Student: The target is an ASPIC/UnbV domain-containing protein from Coriobacteriia: MTKDGERRGVHKMYVNVVLHVNDEGRIDPLAVIWPDGRTFRIDEVLYRGEPGQLQKGAKTSRFRIRFGRKETNLYLERRQGSPALGTPDVDRWWVNAIDNTPTKPSC

The starting binder is a nanobody: QLQLVESGGGLVQAGGSMRLSCAASGSISTDAMGWHRQAPGKQRELVAYITGGSTFYDDSVKGRFTISRDNTKNTVYLQMNSLKVEDTAVYYCARLGTSSDYKSYWGQGTQVTVSS

Modelled complex:
Amino acid sequence: MTKDGERRGVHKMYVNVVLHVNDEGRIDPLAVIWPDGRTFRIDEVLYRGEPGQLQKGAKTSRFRIRFGRKETNLYLERRQGSPALGTPDVDRWWVNAIDNTPTKPSC
Amino acid sequence: QLQLVESGGGLVQAGGSMRLSCAASGSISTDAMGWHRQAPGKQRELVAYITGGSTFYDDSVKGRFTISRDNTKNTVYLQMNSLKVEDTAVYYCARLGTSSDYKSYWGQGTQVTVSS
Repeated sequence: MTKDGERRGVHKMYVNVVLHVNDEGRIDPLAVIWPDGRTFRIDEVLYRGEPGQLQKGAKTSRFRIRFGRKETNLYLERRQGSPALGTPDVDRWWVNAIDNTPTKPSC
Repeated sequence: QLQLVESGGGLVQAGGSMRLSCAASGSISTDAMGWHRQAPGKQRELVAYITGGSTFYDDSVKGRFTISRDNTKNTVYLQMNSLKVEDTAVYYCARLGTSSDYKSYWGQGTQVTVSS
């Protein structure tokens, strides 16, 4: 979202995450690493959502994070694998990223 | 299991310098490695980390602290310059989790005390 009312779309952007998992299994994300290598420290996790409904084979959890004076959402997409098919569980982390080119408001 | 052992802590006067070392029991060349600190009565906080060629520093230490890694020695360093009393804490070395491997490993910590 731009602050001047410009119509810019967002897209799902997969990121790497530096994280800690405590003794109870809670995931504390510590930093987000963009595909271009830029790294942003997470100053605070404000909210940890429960996994959402299964959609297209995955469940997604939302983390509300703060970095500096900004807040945004960090998503954890969890796809359960199948031992019978030999497919592993897959976690992917993503954020909404602002598109470089304005898009029409149909998406 | 990966073991991490910190060394180099101690007593130092404000304005001084100190280098912490973290020896790993195995290869850390592809890992995210970090230093955290915990002052009395406070939560443990991330000070710096290194992953691949990227480094990150907490704003309170930026410009004064430098993290580095020697992969031939499986060792991570924290060079601390211009130390302040506020830097007094137990410093922990960690192999941090990433989205590729969630498991973290922590050292036992080394005390850094900065006197005025």

Where do they meet?

Tutor: Mainly along the target strand from N16 to L19, whose backbone pairs with the binder's CDR3 loop. CDR2 lies against target A31 and R41. Numbering runs sequentially along each chain. Every structure and binding effect here is computed, not measured.

Student: The first design has two CDR3 replacements, Y102H and S104G. Binder Y102 contacts target L19, V21 and I27 and hydrogen-bonds to D91 and W93; S104 grazes target H20. Is predicted binding worse or better?

Tutor: Far worse, with no reliable pose. Histidine probably cannot cover the same surface, though glycine may also loosen the loop.

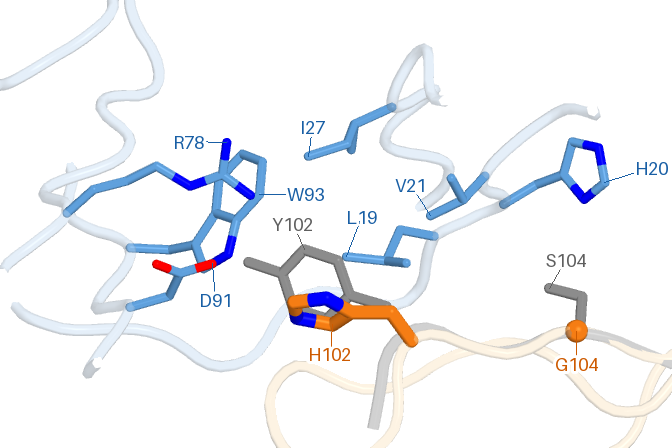
Y102H and S104G on the earlier pose, with old side chains gray, new ones orange and target residues, including L19, H20 and D91, blue. In every panel, a dashed line is a polar contact in that particular model; the text goes by what most predictions agree on, which may be fewer bonds.

Student: Binder S99, in CDR3, hydrogen-bonds to target N16 and V17 and touches W93. Is S99Q beneficial, detrimental or neutral?

Tutor: Strongly detrimental in the prediction, which yields no convincing complex. Glutamine likely cannot reproduce serine's close-range hydrogen bonds.

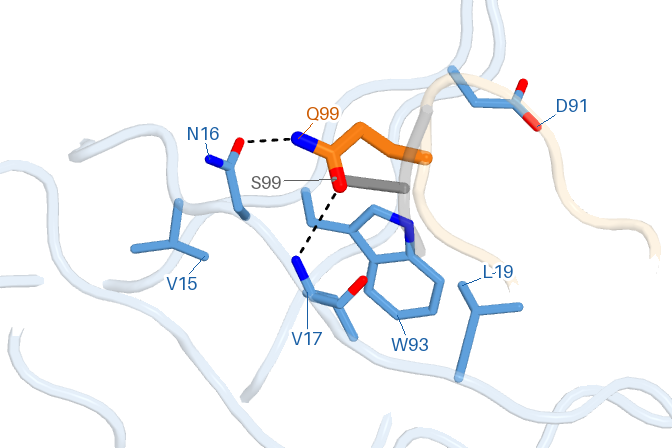
S99Q beside target N16, V17 and W93.

Student: Suppose S99N replaces that serine, alongside D58L at a CDR2 position without steady target contact. Is the complex more or less stable?

Tutor: Predicted to be much less stable, with no dependable pose. Losing serine is the likelier cause, but D58L could contribute.

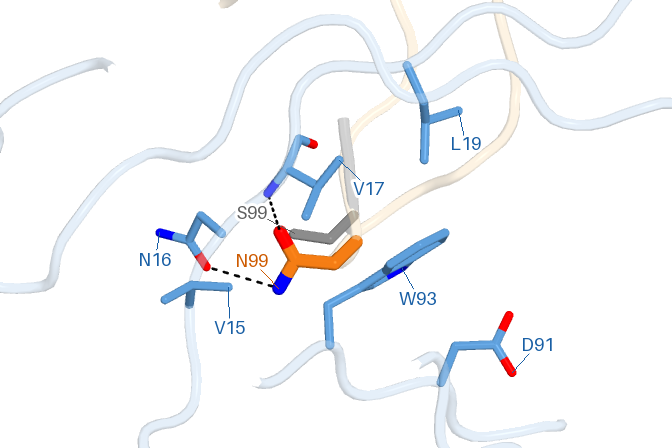
S99N beside target N16, V17 and W93.

Student: Assume S54L and D58N enter CDR2, where S54 only brushes target T39 and D58 has no lasting partner. Is binding predicted to drop?

Tutor: No, it's predicted to rise, and this design becomes the baseline for further replacements. L54 rests against target T39, F40 and R41, while N58 remains unengaged. That points to leucine's larger nonpolar surface, though neither change is tested alone.

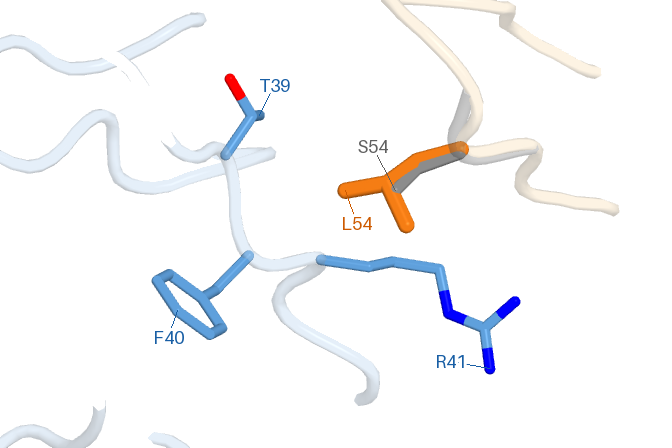
S54L with target T39, F40 and R41, the old binder overlaid on the new pose.

Student: Binder G97, in CDR3, shares a backbone hydrogen bond with target L19. Is predicted binding worse or better with G97I?

Tutor: Neither; about unchanged, so the baseline stands. Isoleucine keeps the bond and packs against L19, while binder T98 and S100 engage target V18 and N16. However, binder Y102 loses its contact with target V21 and its bond to W93, perhaps cancelling the gains.

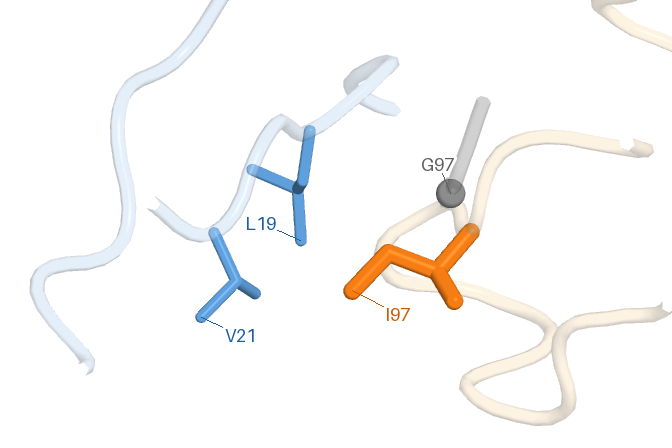
G97I beside target L19 and V21.

Student: Now pair G97I with T51M in CDR2, where threonine skims target V18 and T39. Beneficial, detrimental or neutral?

Tutor: Beneficial, as modelled, and both join the baseline. M51 settles against target V18 and I33. The CDR3 gains recur, although binder Y102 loses packing with target V21, I27 and D91. Since G97I alone is neutral, methionine's hydrophobic reach probably makes the difference, possibly in cooperation with I97.

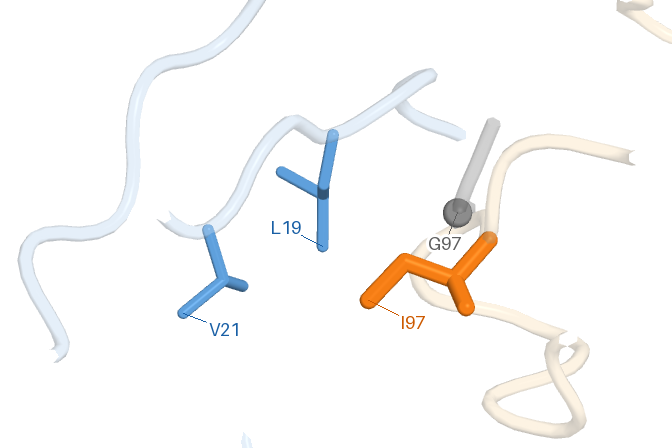
G97I in the design with T51M, beside target L19 and V21.

Student: I97G removes the side chain lying on target L19, and S99V removes the hydroxyl bonding to target N16 and V17. With both, is the complex more or less stable?

Tutor: Far less stable by prediction; no trustworthy pose emerges. Valine's side chain cannot hydrogen-bond, which plausibly compounds the lost packing.

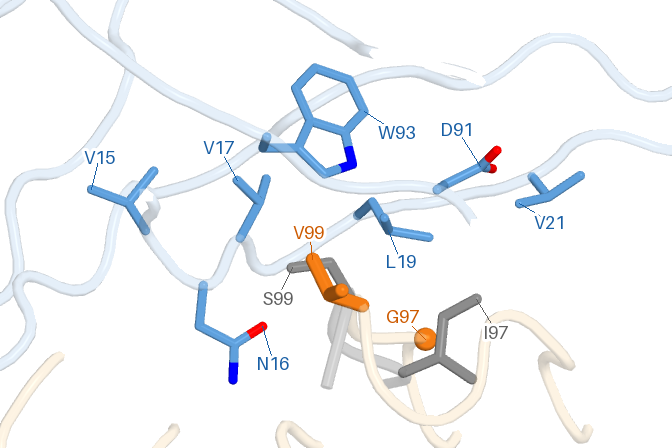
S99V and I97G with target N16, V17 and L19.

Student: Binder Y49, in CDR2, now touches target L30 and hydrogen-bonds to its backbone; D101, in CDR3, has no regular contact. With Y49A and D101N, is binding predicted to drop?

Tutor: Yes, it's predicted to drop. Neither new residue holds the target, and binder M51 shifts from target I33 to A31. The missing tyrosine is the likelier culprit.

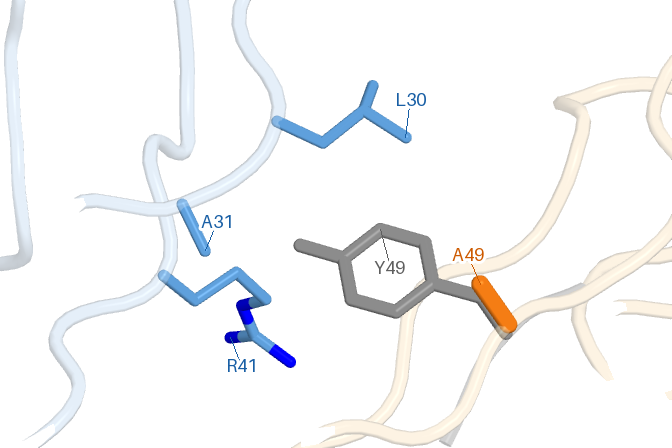
Y49A beside target L30, A31 and R41.

Student: Back at the serine that bonds to target N16 and V17, is predicted binding worse or better with S99D?

Tutor: Far worse, without a credible pose. Charged aspartate cannot donate a hydrogen bond as the hydroxyl does, and nearby target D91 may repel it.

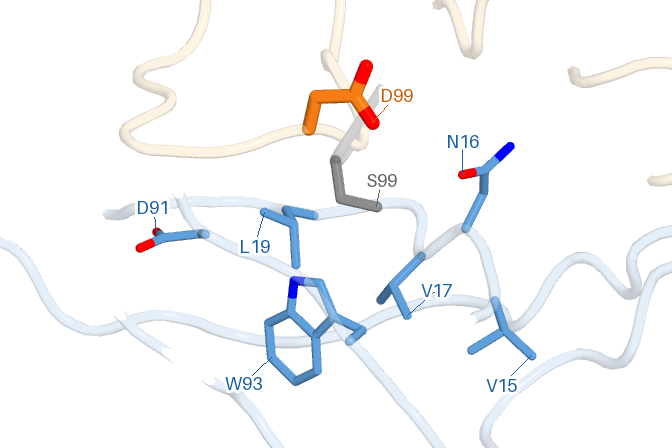
S99D with target N16, V17 and D91.

Student: Binder A32, in CDR1, touches target V18, and I97 covers target L19. Which label fits A32T with I97G: beneficial, detrimental or neutral?

Tutor: Detrimental, in the prediction. T32 still touches V18, but G97 keeps only the backbone bond. Binder T98 and L54 also lose target V18 and F40, respectively, although some earlier contacts return. A more flexible CDR3 could be responsible, but threonine's share is unknown.

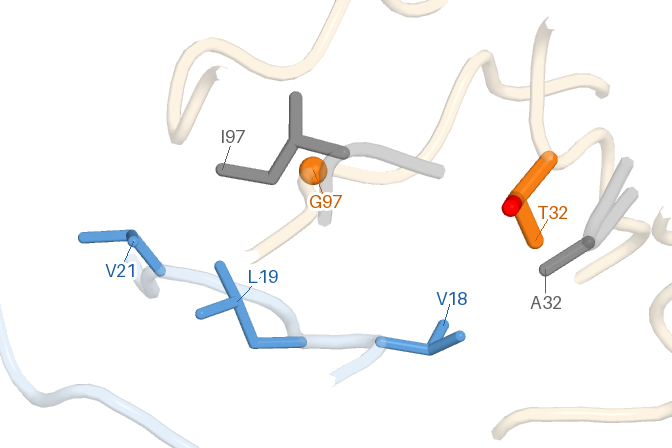
I97G and A32T with target V18, L19 and V21.

Student: If I97L alone changes that side chain on target L19, is the complex more or less stable?

Tutor: Much less stable, as computed. The backbone bond survives but the L19 packing goes, and new contacts, such as binder Q43 with target D23, don't compensate. Isoleucine's branch near the backbone may fit better, though the contacts hardly explain so large a drop.

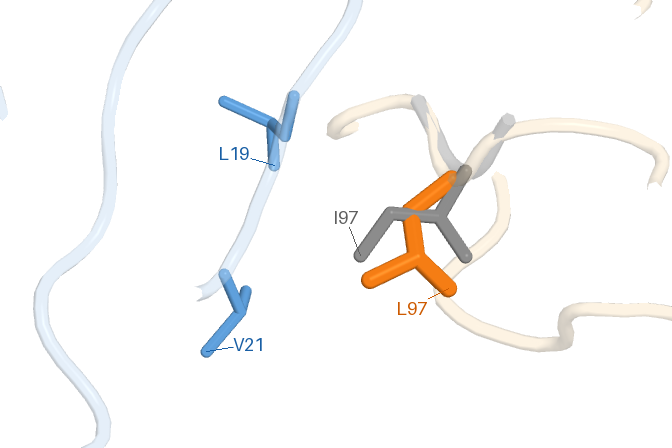
I97L beside target L19 and V21.

Student: In this baseline, binder Y102 packs only against target L19. Assume Y102R is introduced. Is binding predicted to drop?

Tutor: No, it's predicted to rise, and R102 enters the baseline. It keeps the L19 contact and adds a salt bridge to target D91. Arginine seems suited to a spot where a hydrophobic residue neighbours an acid, offering both a nonpolar stem and a positive tip.

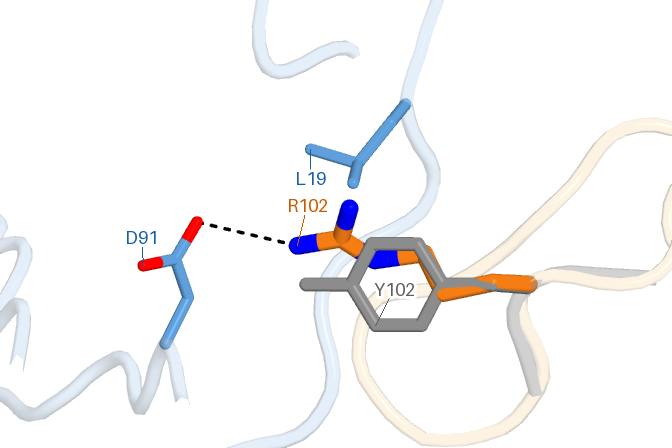
Y102R with target L19 and D91.

Student: Binder L54 lies across target T39, F40 and R41. Is predicted binding worse or better with L54I?

Tutor: Neither; essentially unchanged, so leucine stays. Isoleucine reaches the same residues, suggesting that this patch accepts either branching pattern.

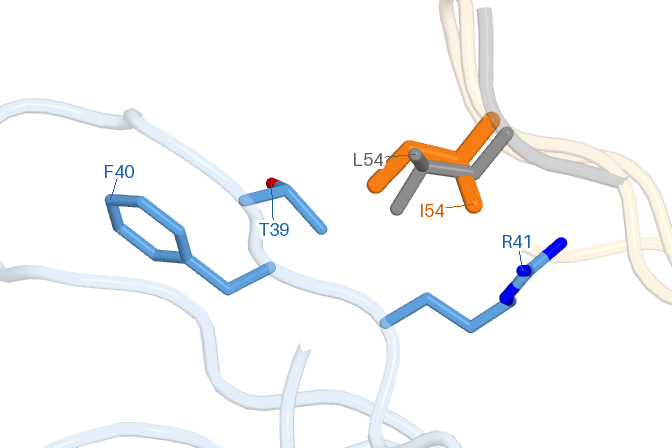
L54I with target T39, F40 and R41.

Student: Binder Y49 bonds to target L30, while T98, in CDR3, bonds to target N16 and touches V18. Are Y49M and T98Y together beneficial, detrimental or neutral?

Tutor: Predicted to be detrimental. M49 still touches L30, and Y98 spreads over target N16, V18 and I33, but both hydrogen bonds vanish and binder M51 loses I33. Extra bulk apparently cannot repay those losses; the two effects aren't separable.

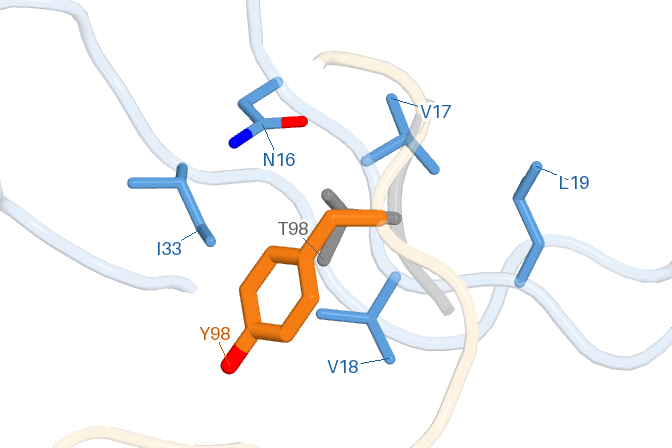
T98Y with target N16, V18 and I33.

Student: Binder L96, in CDR3, presses against target V18. With L96I, is the complex more or less stable?

Tutor: Less stable, as modelled. I96 only grazes target V18 and L19, probably because moving the branch toward the backbone withdraws bulk from the contact.

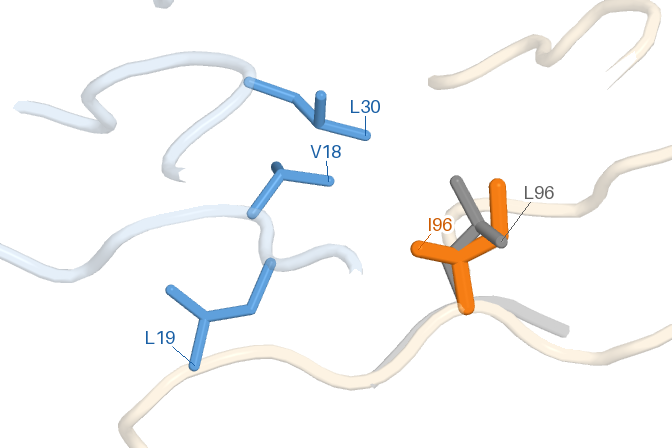
L96I with target V18, L19 and L30.

Student: Assume S99H replaces the serine bonded to target N16 and V17. Is binding predicted to drop?

Tutor: Yes, a drop is predicted. Histidine keeps the backbone's hydrogen bonds but loses those of the hydroxyl. It instead bonds to target D91's backbone and leans on D91 and W93, perhaps partly compensating. Since a large residue can be accommodated, serine's advantage seems to involve more than size.

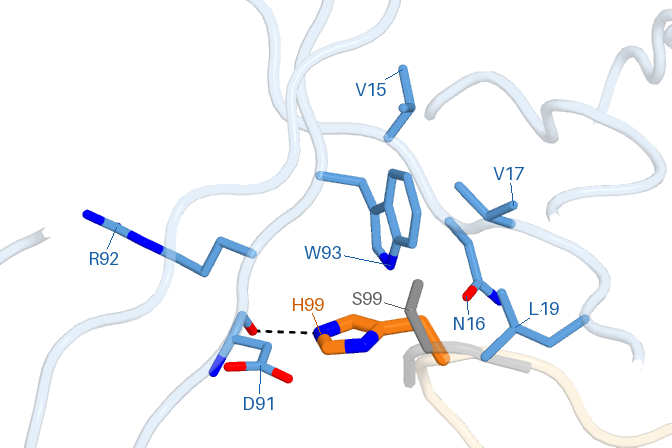
S99H with target N16, V17, D91 and W93.

Student: Binder Y49 holds target L30, and R102 engages target L19 and D91. Is predicted binding worse or better with Y49R and R102L?

Tutor: Far worse, and the binder cannot be placed reliably. Leucine cannot form the salt bridge, and arginine may substitute poorly for tyrosine's ring. Either or both could matter.

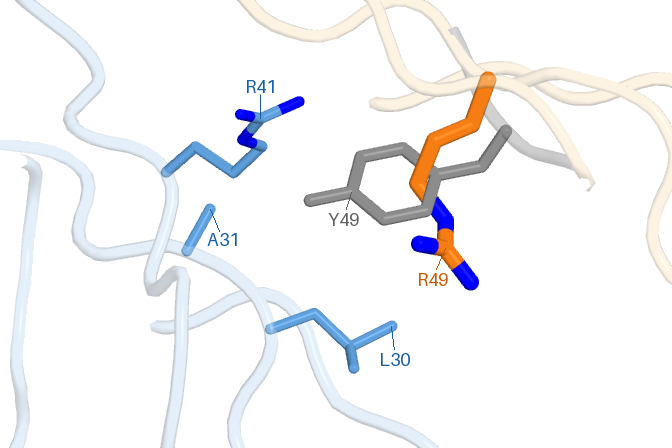
Y49R beside target L30, A31 and R41.

Student: Which design is best overall?

Tutor: The one carrying T51M, S54L, D58N, G97I and Y102R. It has a confidently modelled interface and is predicted to bind far better than the start: QLQLVESGGGLVQAGGSMRLSCAASGSISTDAMGWHRQAPGKQRELVAYIMGGLTFYNDSVKGRFTISRDNTKNTVYLQMNSLKVEDTAVYYCARLITSSDRKSYWGQGTQVTVSS

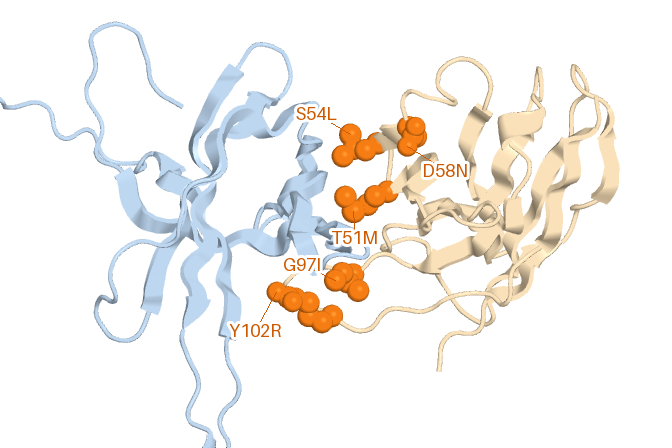
The final complex, with the target pale blue, the binder pale orange and side chains differing from the start as orange spheres.

Student: What does this target want from a binder?

Tutor: The predictions favor a CDR3 whose backbone pairs with target V17 and L19, with the small hydroxyl residues T98, S99 and S100 bonding to target N16. Hydrophobic shape matters alongside them: leucine at binder 96 for target V18, but isoleucine at 97 for L19. Arginine at binder 102 reaches target D91.

In CDR2, they favor tyrosine at 49 for target L30, methionine at 51 for V18 and I33, and leucine or isoleucine at 54 for T39 through R41. They argue against swapping leucine and isoleucine at binder 96 or 97, against trading polar bonds for bulk, and most consistently against replacing S99.